Client: This site asks a binder to cover greasy side chains, satisfy a strand's exposed backbone and accommodate both acids and bases. The target is an RNA-binding protein from Leptotrichiaceae, possibly a single domain: MSKYLKTVSFWIDELIQDKDKYEIKEETQGKNLNIYVDVQKSCMGKIIGRNGNIITAIRNQINTISKKDKMNVKIIVKDI

The starting binder is a nanobody, numbered sequentially rather than by an antibody scheme: QVQLQESGGGLVQAGGSLRLSCAASGNPVSNLEIGWYRQAPGKEREFVAGIYRRYFSYADSVKGRFTISRDNAKNTVYLQMNSLKPEDTAVYYCAAGEFTGEYQYWGQGTQVTVSS

Modelled complex:
């Protein structure tokens, strides 16, 4: 698994205690990497945060790493 | 102290399906990052798919065709391979390690041969 997925896992595992309420998948194509975060609607707010502050922090940390690696990393959050 | 045994390989026609199994002993698969790698003759070993808890990773060449899964009760990880192509022909290895580390344990491999 990529270092980007491992970084996301640190956030998600701390934000959502019930592991049955989320499933995360990464898919890579060359310099592009998509991380799909599927989470129950009741937990969406834990990942997004007030005014989007939590998801923004996650994306900023990922973008700092991905710029150094010259990778394009997207985090896509959807309810299930 | 983790031991891995692959099974389920064989000969299959293009368009067919196979399910590989990776049976683990010595540590629960629920605590491990487990991945599938493959190596065709004369080529380097390449990543196929990985699983850790609720986290999944797929190489682009297999996304949409292969699915990794886990059965904690049987301490086994599976690779369901659908829509097989001749370029999927390889020895398939399962590997295991701690999520923050490198893969420390490797199986001996199972041959998958896809004929046209």
């Amino acid at each position: 698994m990529s270092k980007y997925l491992k970084t996301v896992s640190f956030w998600i595992d701390e934000l959502i205690q019930d592991k049955d309420k989320y499933e995360i998948k990464e898919e890579t194509q060359g310099k592009n990497l998509n991380i799909y975060v599927d989470v129950q609607k009741s937990c969406m707010g834990k990942i997004i945060g007030r005014n989007g502050n939590i998801i923004t922090a996650i994306r900023n940390q990922i973008n700092t790493i991905s710029k150094k690696d010259k990778m394009n990393v997207k985090i896509i959050v959807k309810d299930i | 102290q983790v031991q891995l045994q692959e099974s389920g390989g064989g000969l299959v026609q293009a368009g067919g399906s196979l399910r590989l199994s990776c049976a683990a002993s010595g540590n629960p698969v629920s605590n491990l990052e487990i991945g599938w790698y493959r190596q065709a003759p004369g080529k380097e070993r390449e990543f196929v798919a990985g699983i850790y808890r609720r986290y999944f990773s797929y190489a682009d060449s297999v996304k949409g065709r292969f699915t990794i899964s886990r059965d904690n009760a049987k301490n086994t990880v599976y690779l369901q391979m659908n829509s097989l192509k001749p370029e999927d022909t390889a020895v398939y290895y399962c590997a295991a390690g701690e999520f923050t580390g490198e893969y420390q344990y490797w199986g001996q491999g199972t041959q998958v041969t896809v004929s046209s």

Consultant: All the structures and binding effects here are computed, not measured. Each step edits the incumbent, the best binder so far.

Client: The first step changes isoleucine 34 to valine, arginine 53 to lysine and glutamate 102 to glycine. Only Arg53, in CDR2, has a steady contact, a salt bridge to target Asp13. What would you expect?

Consultant: Expect much weaker binding, with no reliable pose. Lysine may bridge less well, but any of the edits could be responsible.

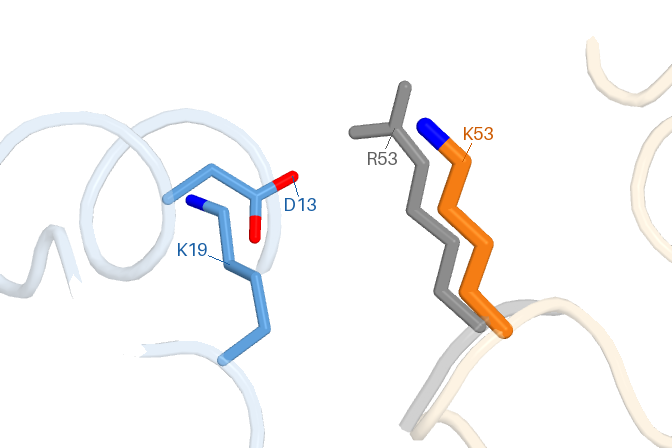
Arginine 53 to lysine near target Asp13 and Lys19, with the old side chain gray, the new one orange and target residues blue. Each close-up shows one of several predicted models, with close polar atoms joined by dashes; the description keeps to bonds found in a majority of the models.

Client: Next are tyrosine 52 to phenylalanine, tyrosine 55 to isoleucine and phenylalanine 99 to tyrosine. Tyr52 touches target Met1. Tyr55 lies against Met1, Leu5, Tyr22 and Ile24 and hydrogen-bonds to Ser9 and Asp13. Phe99, in CDR3, meets Lys6 and Ser9. What is the net effect?

Consultant: A predicted gain, making this the incumbent. Phe52 keeps Met1, Ile55 retains most of the greasy patch without the hydrogen bonds, and Tyr99 adds a hydrogen bond to target Ser9. That bond may help, though the credit cannot be divided.

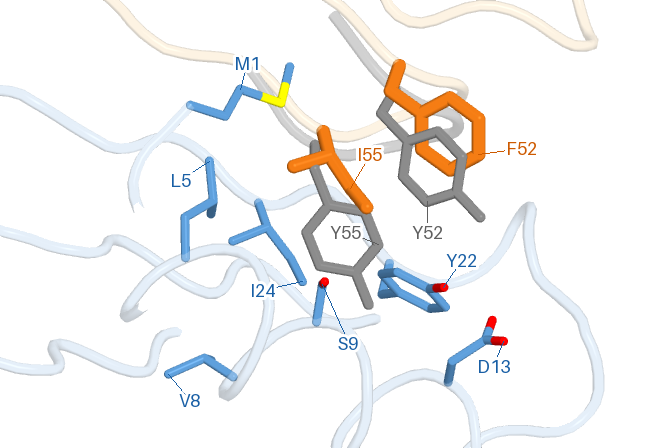
Tyrosine 55 to isoleucine and tyrosine 52 to phenylalanine, near target Met1, Leu5 and Ile24.

Client: Take isoleucine 51 to lysine and tyrosine 99 to valine. Ile51 grazes target Met1, while Tyr99 contacts Met1, Lys6 and Ser9. Does this bind less well?

Consultant: Yes, far less well in prediction, with no trustworthy pose. Valine lacks tyrosine's reach and hydroxyl, and lysine may disturb the nanobody's core.

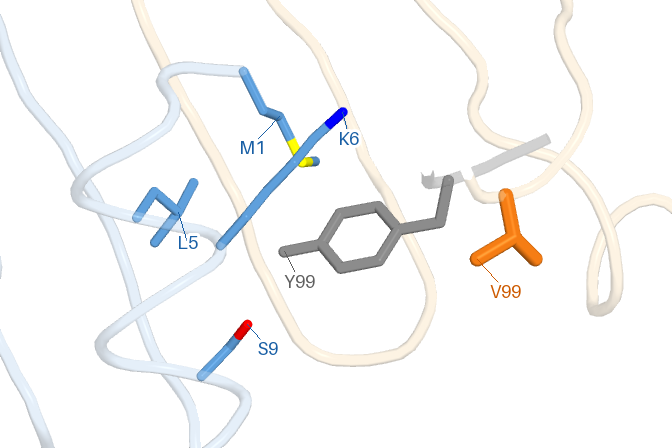
Tyrosine 99 to valine, laid onto the earlier pose, near target Lys6 and Ser9.

Client: Are phenylalanine 52 to aspartate and isoleucine 55 to tyrosine likely to be harmful? Both old residues touch target Met1, and Ile55 also meets Leu5, Ser9 and Ile24.

Consultant: Yes, likely very harmful, and no convincing complex forms. The starting design accommodates Tyr55, so I suspect the charge beside greasy Met1.

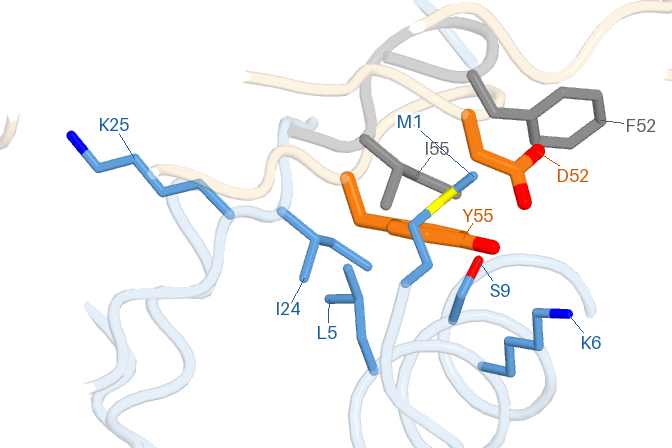
Isoleucine 55 to tyrosine and phenylalanine 52 to aspartate, near target Met1, Leu5 and Ile24.

Client: Now isoleucine 55 to leucine, tyrosine 99 to tryptophan and tyrosine 103 to phenylalanine. Ile55 covers the greasy patch, Tyr99 bonds to target Lys6 and Ser9, and Tyr103 has no steady partner. Improvement or liability?

Consultant: A predicted liability. Leu55 keeps the same partners and Phe103 stays uninvolved, but Trp99 loses its contacts, perhaps because its larger ring fits poorly.

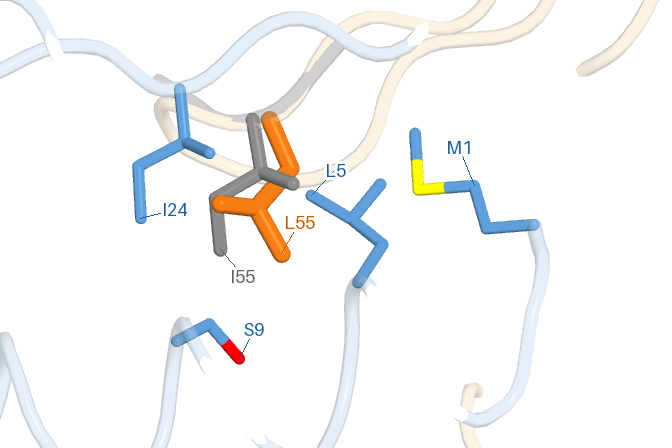
Isoleucine 55 to leucine among target Met1, Leu5, Ser9 and Ile24.

Client: What would you expect from glycine 50 to tyrosine, arginine 54 to aspartate and phenylalanine 56 to leucine? Gly50 skims target Met1, Arg54 salt-bridges Glu23, and Phe56 rests on Glu23 and Lys25 while pairing with the strand's backbone.

Consultant: Expect far weaker binding and no dependable pose. Asp54 would face target Asp20 and Glu23, so repulsion is one possible cause.

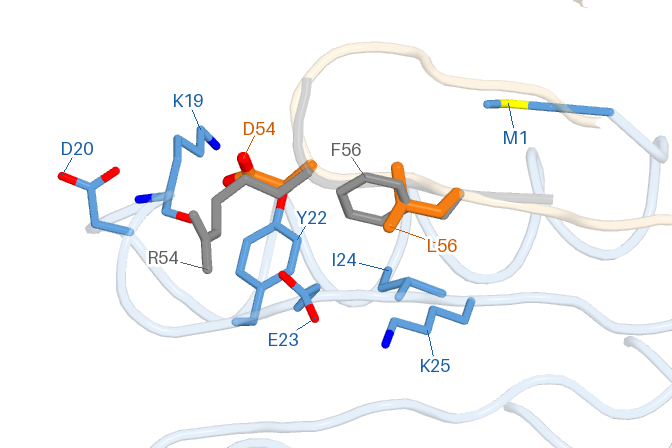
Phenylalanine 56 to leucine and arginine 54 to aspartate, laid onto the earlier pose, near target Asp20, Glu23 and Lys25.

Client: What is the net effect of phenylalanine 52 to aspartate with threonine 100 to leucine? Phe52 covers target Met1, and Thr100 has no lasting contact.

Consultant: A large predicted loss, without a credible pose. Asp52 recurs in two such losses, strengthening the suspicion without isolating it.

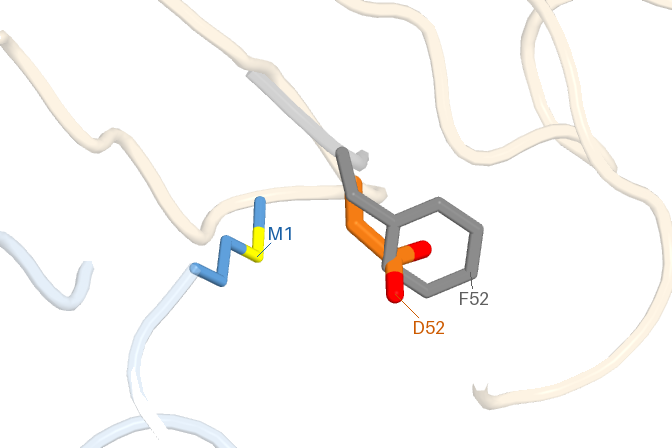
Phenylalanine 52 to aspartate beside target Met1.

Client: Does phenylalanine 56 to leucine alone bind less well? The ring lies across target Glu23 and Lys25.

Consultant: Yes, far less well in the model, which finds no reliable pose. Leucine offers the same backbone groups, so the flat ring probably supports the pairing by covering those long side chains.

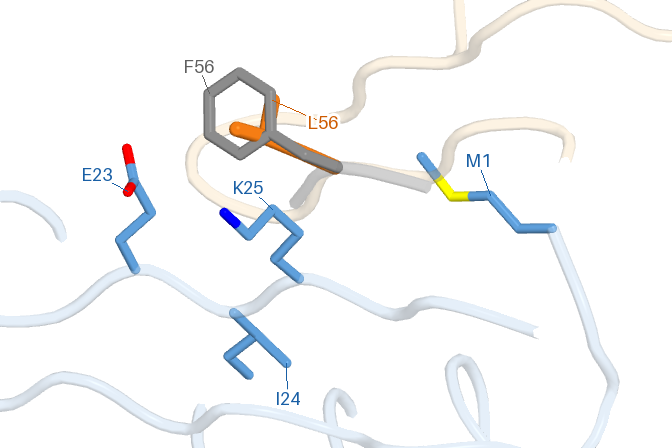
Phenylalanine 56 to leucine near target Glu23, Ile24 and Lys25.

Client: Are isoleucine 55 to tyrosine, serine 57 to tyrosine and tyrosine 99 to isoleucine harmful? Ile55 covers the greasy patch, Ser57 touches target Met1 and hydrogen-bonds to Glu26, and Tyr99 holds Lys6 and Ser9.

Consultant: Yes, likely severely, with the pose left uncertain. Crowding at 57 or losing the ring at 99 could explain it.

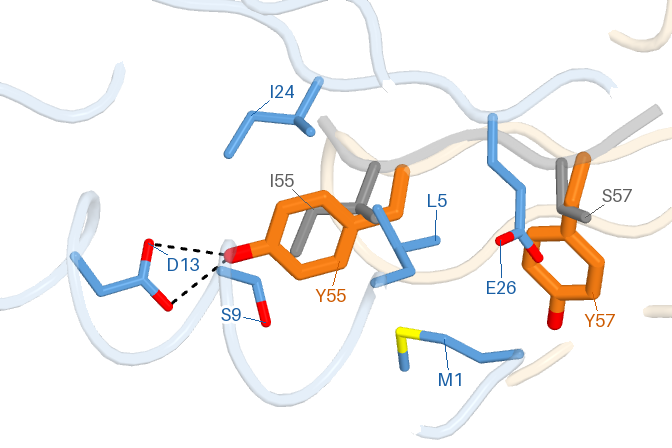
Isoleucine 55 to tyrosine and serine 57 to tyrosine, near target Met1, Ile24 and Glu26.

Client: Consider isoleucine 51 to tyrosine, phenylalanine 56 to tyrosine and serine 57 to aspartate. Their target partners include Met1, faintly, then Glu23 and Lys25, and finally Glu26. Improvement or liability?

Consultant: A major predicted liability, with no settled pose. Asp57 would put an acid against target Glu26, though the other edits may contribute.

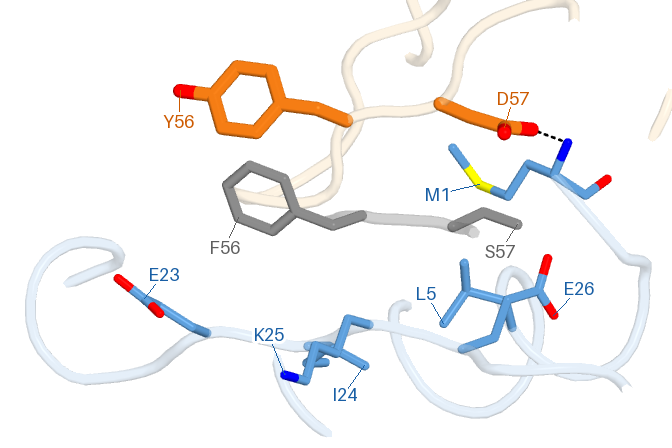
Phenylalanine 56 to tyrosine and serine 57 to aspartate, near target Glu23, Lys25 and Glu26.

Client: What would you expect from phenylalanine 56 to tyrosine, tyrosine 58 to tryptophan and glutamate 102 to glycine? Phe56 and Tyr58 pair with the target strand, at Ile24 and Glu26, while Glu102 has no steady partner.

Consultant: Expect stronger binding, so all three carry forward. Tyr56 preserves the ring's contacts, Gly102 stays uninvolved, and Trp58 rests against target Lys25. Binder Lys63 also gains a salt bridge to target Glu27. Broader cover of the strand may help, but no edit is isolated.

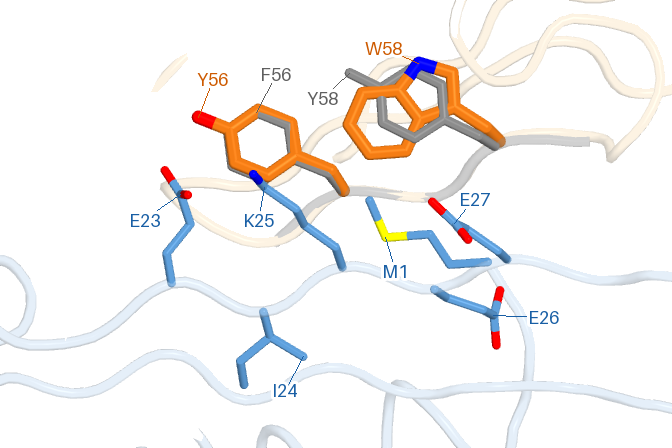
Phenylalanine 56 to tyrosine and tyrosine 58 to tryptophan, along target Glu23 to Glu27.

Client: What is the net effect of glycine 50 to isoleucine? Gly50 only brushes target Met1.

Consultant: A large predicted loss, leaving no reliable pose. As with tyrosine earlier, there may be no room for the side chain.

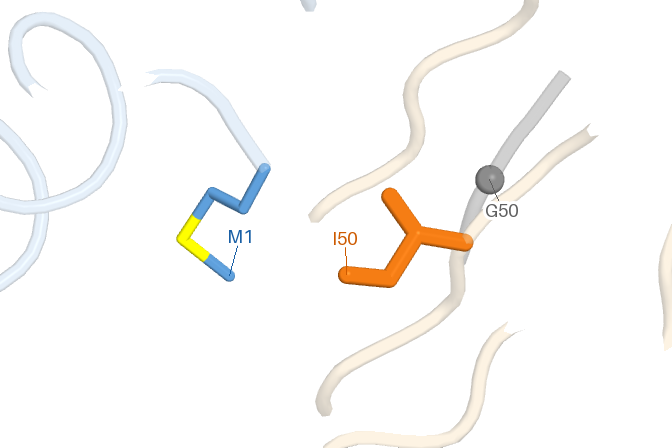
Glycine 50 to isoleucine near target Met1.

Client: Does tyrosine 99 to serine bind less well? Tyr99 leans on target Met1 and Lys6 and hydrogen-bonds to Ser9.

Consultant: Yes, far less well in prediction, with no convincing pose. Serine keeps a hydroxyl but presumably cannot replace the ring's reach and packing.

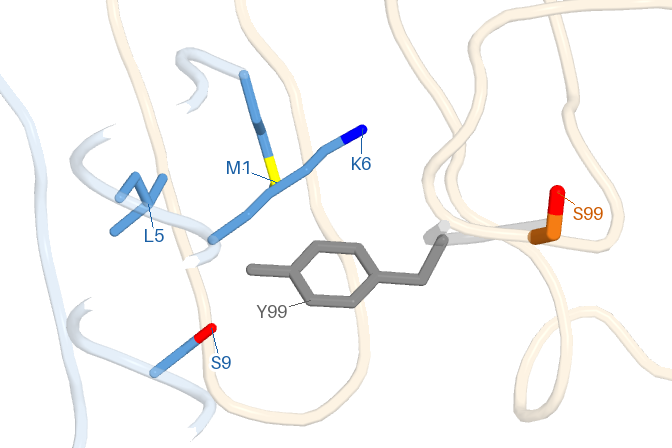
Tyrosine 99 to serine, laid onto the earlier pose, near target Met1, Lys6 and Ser9.

Client: Is alanine 59 to valine likely to be harmful? Ala59 hardly reaches target Thr28.

Consultant: No, likely very beneficial, and it becomes the incumbent. Val59 still just grazes Thr28, so its own contacts don't explain the gain. Binder Trp58 now touches and hydrogen-bonds to target Glu27, suggesting better seating of the strand, although binder Asp60 also nears that acid.

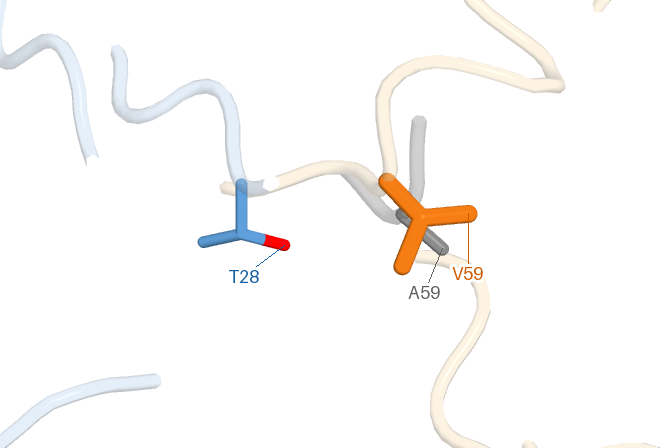
Alanine 59 to valine near target Thr28.

Client: Take phenylalanine 52 to tyrosine and isoleucine 55 to phenylalanine. Both touch target Met1, and Ile55 also meets Leu5, Ser9 and Ile24. Improvement or liability?

Consultant: Predicted binding improves, and both carry forward. Tyr52 keeps Met1, while Phe55 retains isoleucine's partners and reaches target Tyr22. The ring plausibly fills the patch better, though Tyr52 may share the credit.

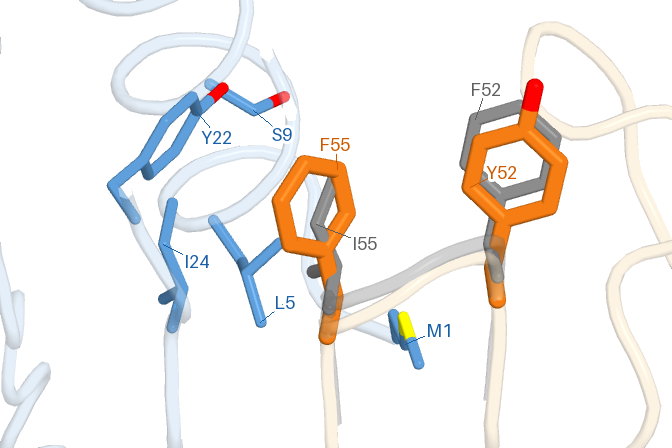
Isoleucine 55 to phenylalanine and phenylalanine 52 to tyrosine, near target Met1, Tyr22 and Ile24.

Client: What would you expect from arginine 53 to glutamine? Arg53 salt-bridges target Asp13 and touches Lys19.

Consultant: Expect much weaker binding. Gln53 makes no steady contact, binder Arg54 loses its bridge to Glu23, and Phe55 leaves Leu5. Arginine's charge and reach together seem to anchor the loop.

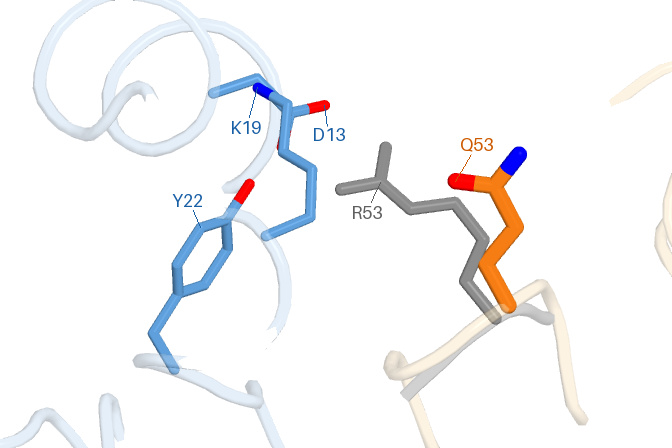
Arginine 53 to glutamine near target Asp13, Lys19 and Tyr22.

Client: What is the net effect of tyrosine 52 to methionine? Tyr52 lies against target Met1.

Consultant: A large predicted loss, with no dependable pose. Both phenylalanine and tyrosine are tolerated, so Met1 apparently needs a ring rather than a flexible greasy partner.

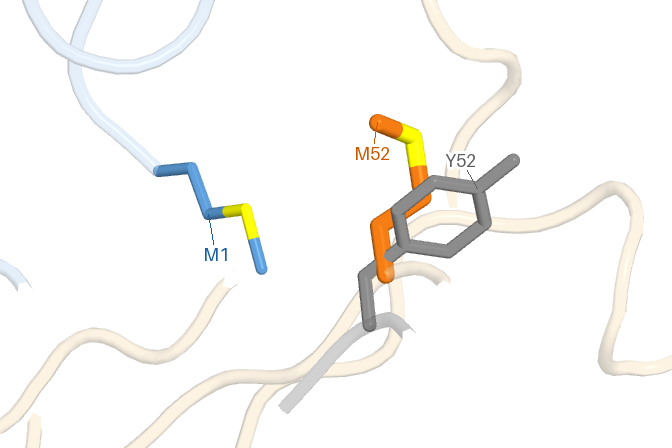
Tyrosine 52 to methionine beside target Met1.

Client: Which design comes out best?

Consultant: The incumbent, which differs from the start by Phe55, Tyr56, Trp58, Val59, Tyr99 and Gly102. Its interface is modelled with confidence, and it is predicted to bind far better than the start: QVQLQESGGGLVQAGGSLRLSCAASGNPVSNLEIGWYRQAPGKEREFVAGIYRRFYSWVDSVKGRFTISRDNAKNTVYLQMNSLKPEDTAVYYCAAGEYTGGYQYWGQGTQVTVSS

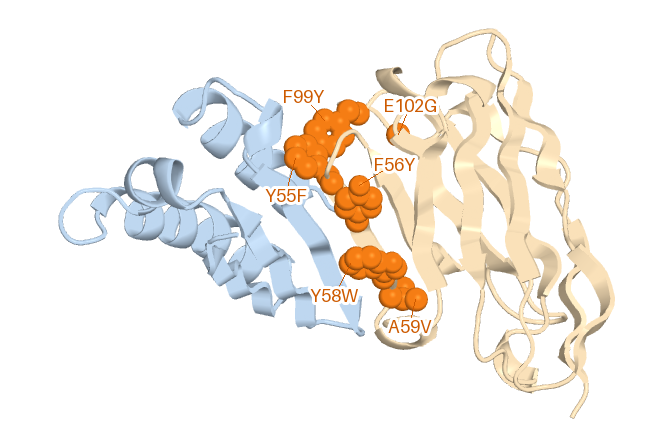
The whole final complex, with the target pale blue, the binder pale orange and side chains that differ from the start as orange spheres.

Client: What does this target want from a binder?

Consultant: The predictions favor a CDR2 that pairs backbones with the target strand from Ile24 to Thr28, with rings at binder positions 56 and 58 over Lys25 and valine at 59. They favor a ring at 52 against target Met1, a hydrophobic residue such as phenylalanine at 55 between Leu5 and Ile24, and tyrosine at 99 against Lys6 and Ser9.

Binder Arg53 pairs with target Asp13. The best model also keeps binder Glu33, Arg54, Ser57 and Lys63 facing target Lys6, Glu23, Glu26 and Glu27 respectively, though none is tested alone.

The predictions disfavor bulk at 50, glutamine at 53, and giving up the rings at 52, 56 or 99. Acids at 52, 54 and 57 also look unfavorable, on the weaker evidence of combined edits.